Design review of a nanobody against a Jiangella anti-anti-sigma factor

A phenylalanine on a beta strand, offering its aromatic ring beside a helix studded with charged residues, was the most distinctive feature of this site. The target was the anti-anti-sigma regulatory factor (antagonist of anti-sigma factor) from Jiangella, and the binder was a 117-residue nanobody. All structures and binding effects described here were computed, and none was measured.

Target sequence: MSNDVAVQARDFGGCTILTVPGDLDAALADEIRWAASAAESRHVVVDLGRAGSVEPLAATVLVGLHQRIHARGGGVCVVTRDLGVRAQLERSAAGPAPRCYTEIGDALEASMSERQAGLARLA

Starting nanobody: QWQLVESGGGLVQAGGSLRLSCTASGFLSDNVLIGWYRQTAGNEREWVAFITSNGRTHYADSVKGRFTISRDNAKNTVYLQMNSLKPEDTAVYYCAAFDVSSGESSWGQGTPVTVSS

Structure prediction before any mutation:
Amino acid sequence: MSNDVAVQARDFGGCTILTVPGDLDAALADEIRWAASAAESRHVVVDLGRAGSVEPLAATVLVGLHQRIHARGGGVCVVTRDLGVRAQLERSAAGPAPRCYTEIGDALEASMSERQAGLARLA
Amino acid sequence: QWQLVESGGGLVQAGGSLRLSCTASGFLSDNVLIGWYRQTAGNEREWVAFITSNGRTHYADSVKGRFTISRDNAKNTVYLQMNSLKPEDTAVYYCAAFDVSSGESSWGQGTPVTVSS
């Protein structure tokens, strides 16, 4: 499958990494929503490293996904070095917003640490 | 696909130290994260630490300040220095490598660590 046109999903350490192939539009946001649902993971990293822009409706979808997962003790972390992308996600949130990181290692640490904290609470 | 071989596990008293090693048999590109997980009889593997290709280190809260991950690129080896060990650190420790670009992953066979009180 070509990475140029589809969201790629990968699992690492109980977290799901979703790599977005370009600018985030509504179609790719729907792919993210479906991929996150199919993975059943409460801990999702969305890599927007290839995105220079995010459509407002797509940002709303991503923020909504985060808020639904956040209510269940998880969430979405976003990887981006683009200040405009970060600002758009923050503008789209009326409540909890996805946390943005410039490096995937930091996003993965945050995501896996939150997962581990959740497991400790259930024990 | 890499083959990962762990070593250094064993029996140690609480408060003691062990150093685990993980040697990779293949090329580790700049996109590869290498880390350690551990597992007890409860079935869920617990993340412990990982190190990025540029040397940045990341730790679970339960081990911060006690464990140190490092790598020796000349030997293609990653180390986990475990200090101030506690009985709750008893587990099988697994080395894992993950290529964030391709999604390829590999796991070692595991090395058991027992910390007695």

Numbering runs sequentially along each chain and follows no antibody convention. In the starting model, the nanobody's CDR2 and framework lay along the target helix from G105 to Q116, while its L33 in CDR1 and F98 in CDR3 met the target's phenylalanine, F12. Each mutant was made from and compared with the baseline, meaning the best design up to that point.

The first mutant was F50L+G103V. Binder F50, in CDR2, had rested on target G105, L108 and M112, and binder G103, in CDR3, had only grazed target R10. Predicted affinity rose, and this became the baseline. L50 settled against target F12 and L108, while V103 covered target Q8 and T19 and made a backbone hydrogen bond to R10. A salt bridge from binder K64 to target E109 was lost. Better packing on the strands probably helped, though this comparison could not divide the credit.

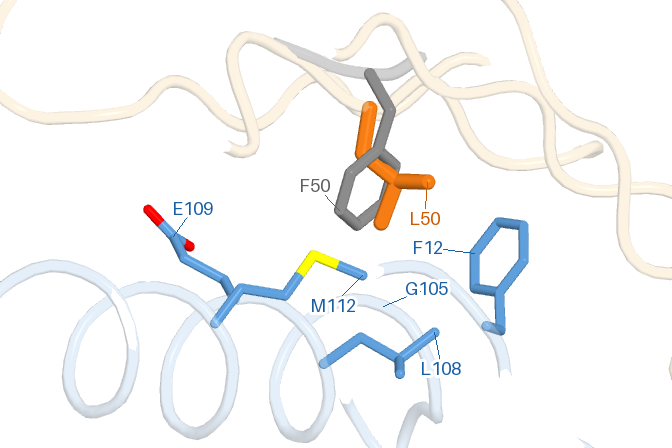
F50L beside target F12, L108 and M112, with the old side chain in gray, the new one in orange and target residues in blue. Each close-up shows one of several predicted models, with close polar atoms joined by dashes; a bond that most other predictions lack is treated as absent in the text.

L33F enlarged a CDR1 leucine that had leaned on target I104. Computed binding went down sharply. The ring reached target G105 and L108 as well as I104, but CDR3 lost its hydrogen bond to target R50 and its packing on T19. The extra bulk may have shifted the neighbouring loop, costing more than the added contact returned.

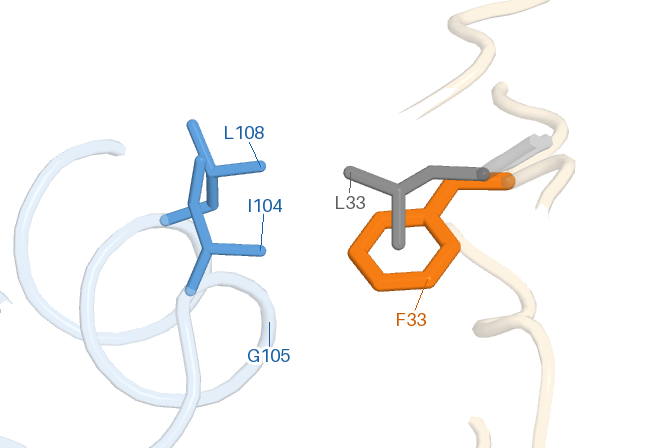
L33F with target I104, G105 and L108.

N54Y+S101F introduced two aromatics. Binder N54, in CDR2, had no lasting target contact, and S101, in CDR3, had a backbone hydrogen bond to target R50. The result was a large predicted loss. F101 kept that bond and packed against the arginine. Elsewhere, binder K64 regained its salt bridge, while binder R45 lost a backbone hydrogen bond to target R115. These changes did not readily explain so large a drop.

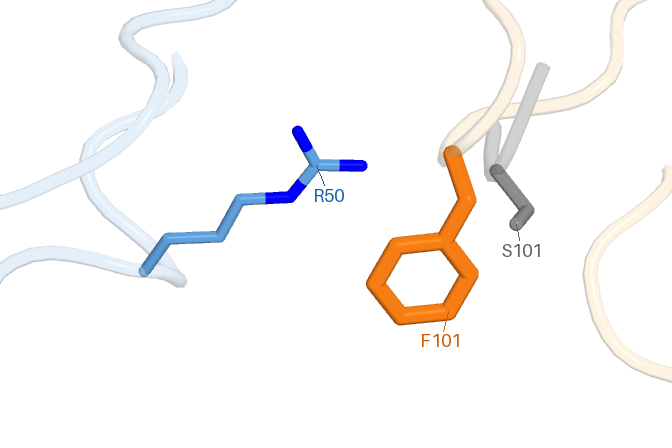
S101F with target R50.

F98L+S101T altered CDR3, where F98 had lain against target R10, F12 and I17, and S101 had bonded to target R50. The pair was predicted to weaken binding. L98 retained only F12, and T101 hardly reached R50. Leucine probably covered too little of the strand surface, although the lost hydrogen bond could also have contributed.

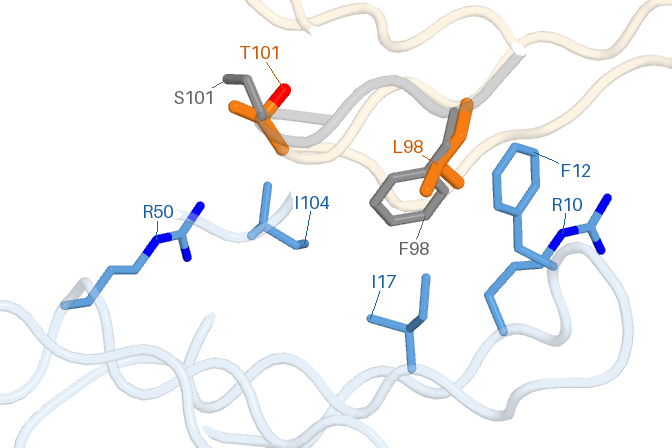
F98L+S101T among target R10, F12, I17 and R50.

S101G removed the side chain of the binder serine whose backbone bonded to target R50. Predicted affinity was essentially unchanged, and the baseline was retained. Glycine made the same bond, suggesting that the serine hydroxyl added little.

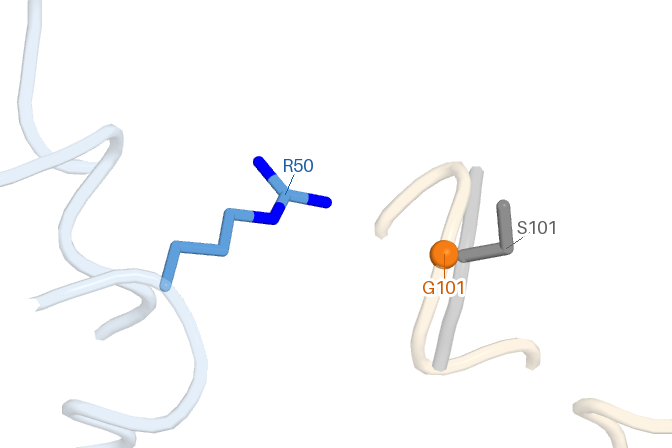
S101G next to target R50.

S102N+S105T modestly enlarged two CDR3 serines, which had brushed target Q8 and D11, respectively. The predicted effect was strongly negative. The nanobody could not be placed reliably on the target, so there were no new contacts to interpret. One or both serines may have supported the loop's shape despite making so little contact.

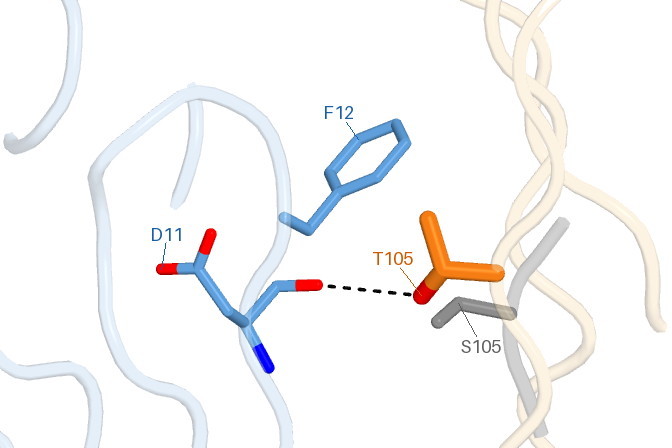
S105T near target D11 and F12.

In A97F+S101E, a ring replaced a CDR3 alanine at the edge of target F12, and an acid replaced the serine bonded to target R50. Predicted affinity fell. E101 kept the backbone bond and added a salt bridge to R50, while F97 still only skimmed F12. An exposed salt bridge often earns little because both charges must give up water, and the ring may have been hard to accommodate, but neither effect was isolated.

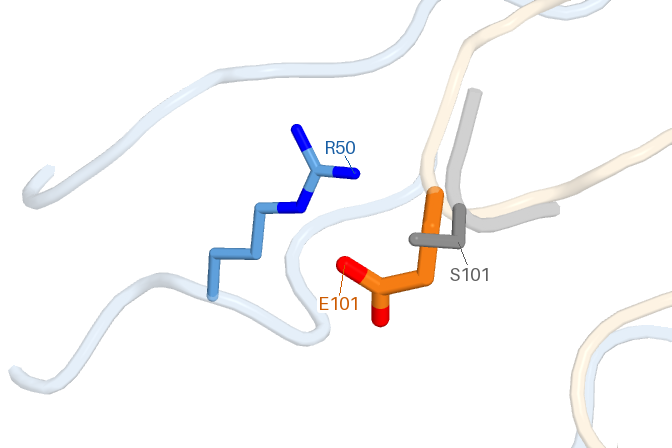
S101E beside target R50.

H58N+V103G shortened two binder side chains. H58, in CDR2, had covered target G105, D106 and E109 and hydrogen-bonded to E109, while V103 had engaged target Q8, T19 and R10. Computed binding went down steeply, and no dependable bound arrangement emerged. Trimming contacts with the helix and the strands at once probably removed too much support.

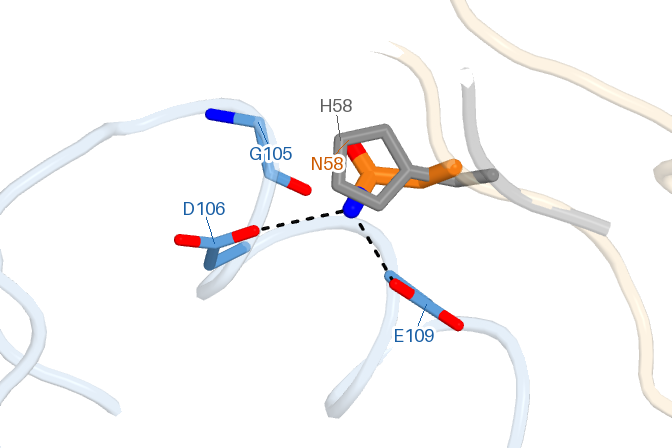
H58N with target G105, D106 and E109.

N54H changed only the CDR2 asparagine that lacked a consistent partner on the target. The predicted effect was neutral, so N54 stayed. Histidine found no regular partner either, as might be expected of a position outside the main interface.

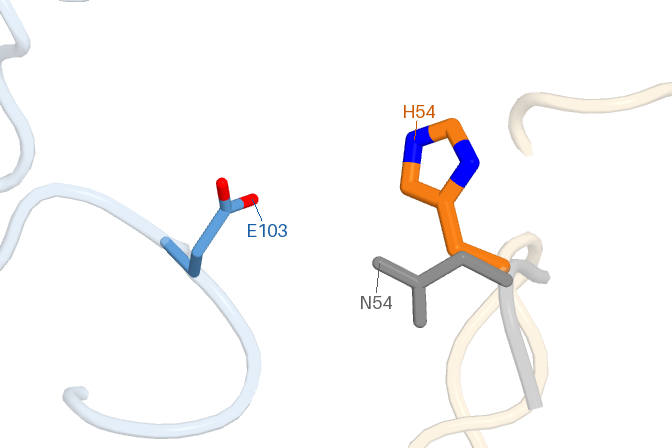
N54H and target E103.

L33Y+S105M replaced the binder leucine on target I104 and the CDR3 serine at the fringe of target D11. It was predicted to weaken binding greatly. The model gave no trustworthy placement of the nanobody. Crowding by tyrosine would fit the earlier result for L33F, but methionine could have shared the blame.

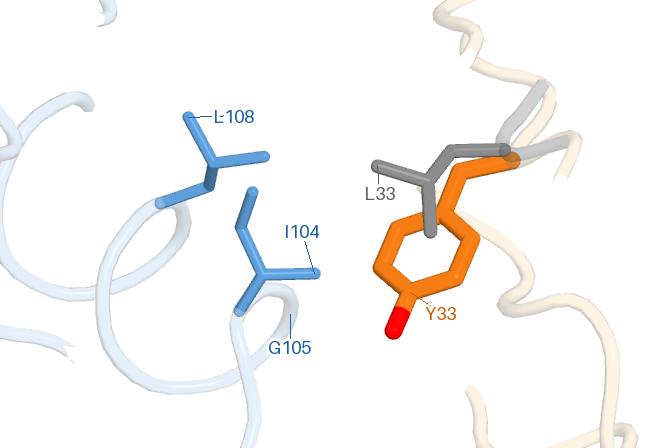
L33Y laid onto the earlier design's pose, with target I104, G105 and L108.

L33I+R56K exchanged the same leucine, still resting on target I104, and a CDR2 arginine that had formed a salt bridge with target D106. This brought a predicted gain, and both mutations entered the baseline. I33 touched target F12 as well as I104, K56 preserved the salt bridge, and binder A96 also came against F12. Isoleucine's branching may have improved the fit without adding volume, though its contribution was not separated from that of lysine.

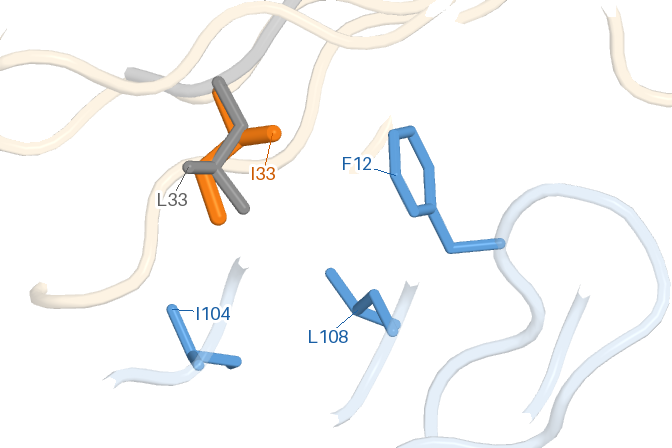
L33I among target F12, I104 and L108.

S102D+V103I changed neighbours in CDR3. S102 had no persistent contact in this baseline, whereas V103 sat on target Q8 and T19 with a backbone hydrogen bond to R10. Predicted affinity fell a long way. D102 took over the backbone bond to R10, I103 made only glancing contact with Q8 and R10, and binder S101 lost its bond to target R50. The loop appeared to have slipped along the strand, whether because of the new charge or the larger side chain.

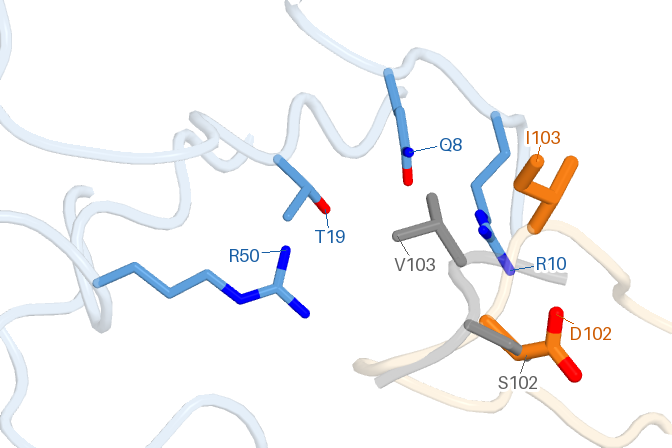
S102D+V103I with target Q8, R10, T19 and R50.

H58Y replaced the CDR2 histidine that lay across target G105, D106 and E109 and hydrogen-bonded to E109. Computed binding went up, and the mutation was carried forward. Tyrosine covered the same residues but bonded instead to D106, through both that residue's backbone and its side chain. Since target G105 has no side chain, it probably left room for a flat ring to lie close to the helix, with the hydroxyl well placed for polar contacts.

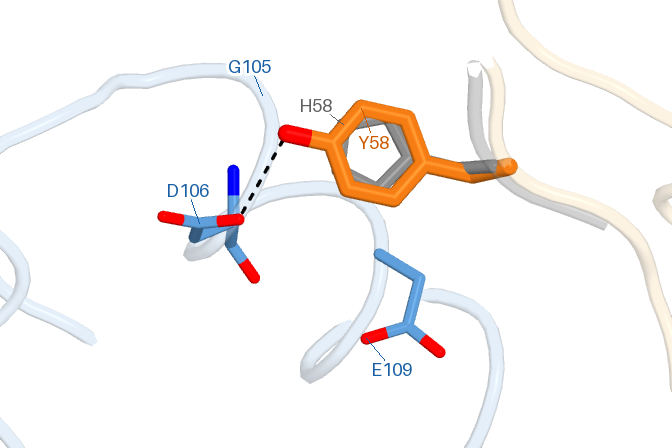
H58Y against target G105, D106 and E109.

F98S+S105Q removed the CDR3 ring from target R10, F12 and I17 and lengthened binder S105, which by then hydrogen-bonded to the backbone of target D11. A heavy predicted loss followed. S98 touched F12 and hydrogen-bonded to R10, and Q105 kept the D11 bond, but binder V100 and S101 lost their backbone bonds to target R50. The missing ring was the likelier cause, as a small polar group could hardly replace its hydrophobic surface.

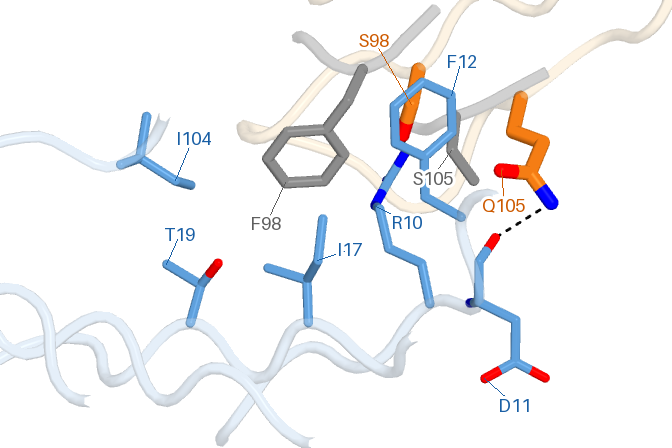
F98S+S105Q with target R10, D11, F12 and I17.

I33W+A96L added bulk at two binder positions. I33 had been in contact with target F12, I104 and L108, and A96, in CDR3, with F12. The predicted effect was negative and large. The nanobody adopted a different pose, in which W33 spread over target F12, G105, L108, E109 and M112, and L96 stayed on F12. The original arrangement apparently lacked room for the enlarged pair.

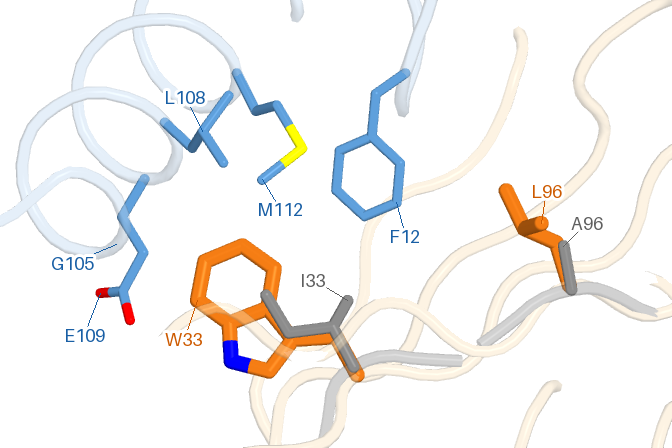
I33W+A96L with the old binder laid onto the new pose, showing target F12, G105, L108, E109 and M112.

F98M put a flexible hydrophobic chain in place of the binder ring on target R10, F12 and I17. Predicted affinity fell. Methionine reached all the same residues, but the loop's backbone bonds rearranged: those to target R50 disappeared, and binder D99 and S102 replaced V103 in bonding to target R10. This suggested that the rigid ring helped hold CDR3 in position as well as covering the target.

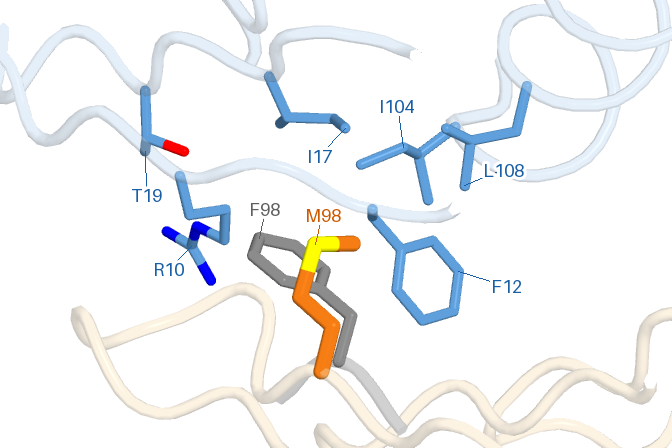
F98M among target R10, F12, I17 and their neighbours.

A97K+S101R placed two positive charges in CDR3, where A97 had scarcely met target F12 and S101 had made its backbone bond to target R50. The mutant was predicted to strengthen binding and became the baseline. K97 remained marginal to F12 and R101 kept the same bond, so the contacts did not explain the gain. Longer-range attraction to the site's acidic residues or an effect on loop shape was possible, and neither mutation could be credited alone.

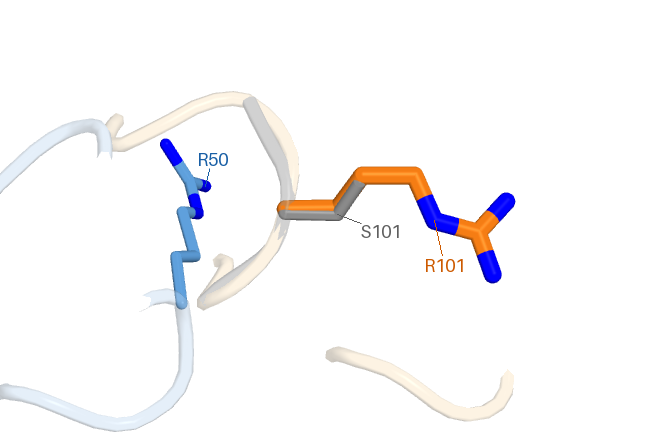
S101R alongside target R50.

L50F restored the starting residue in CDR2, replacing a leucine that had nestled against target F12 and L108. Computed binding went down, and leucine was kept. The ring contacted target G105, L108, E109 and M112 but left F12, while binder I33 lost target L108 and binder V100 lost its bond to target R50. This single reversal showed that the predictions preferred leucine in this setting, probably because it bridged strand and helix without crowding its neighbours.

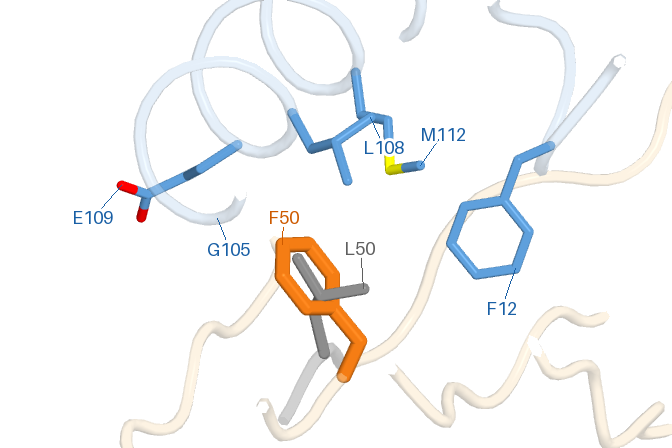
L50F with target F12, G105, L108, E109 and M112.

The best design overall carried L33I+F50L+R56K+H58Y+A97K+S101R+G103V. Its predicted affinity was far above that of the starting nanobody, and its interface was modelled with confidence.

Final nanobody: QWQLVESGGGLVQAGGSLRLSCTASGFLSDNVIIGWYRQTAGNEREWVALITSNGKTYYADSVKGRFTISRDNAKNTVYLQMNSLKPEDTAVYYCAKFDVRSVESSWGQGTPVTVSS

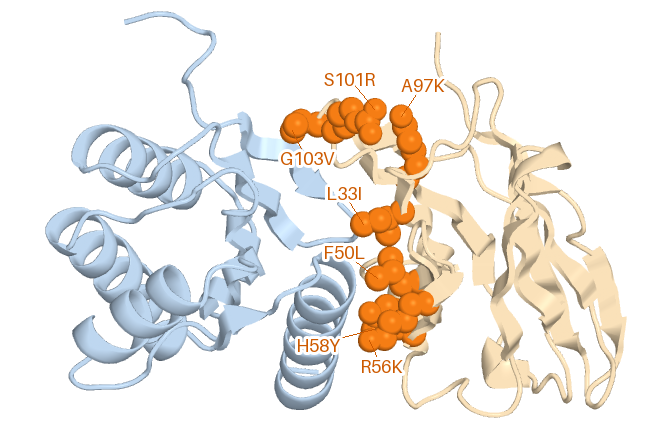
The whole final complex, with the target in pale blue, the binder in pale orange and side chains that differ from the start as orange spheres.

The predictions favored a closely fitted hydrophobic cluster around target F12, I104 and L108, with medium aliphatic side chains at binder positions 33 and 50 and phenylalanine at 98. Along the helix, they favored tyrosine at binder position 58, next to a positive residue at 56 paired with target D106. Framework residues Y37, E44 to W47 and W107 completed the interface around target G13 and the stretch from E109 to L119, but were never varied. In CDR3, the best design used V103 to cover target Q8 and T19, together with backbone hydrogen bonds to target R10 and R50. Basic residues at binder positions 97 and 101 were favored as a pair.

The predictions argued against aromatics at binder positions 33 and 50 and against giving up the ring at 98. Binder A96, S102, V103 and S105 also warranted caution, although they were replaced only in double mutants. Above all, a side chain that touched more of the target did not reliably raise predicted affinity, especially when CDR3 lost its backbone bonds in exchange.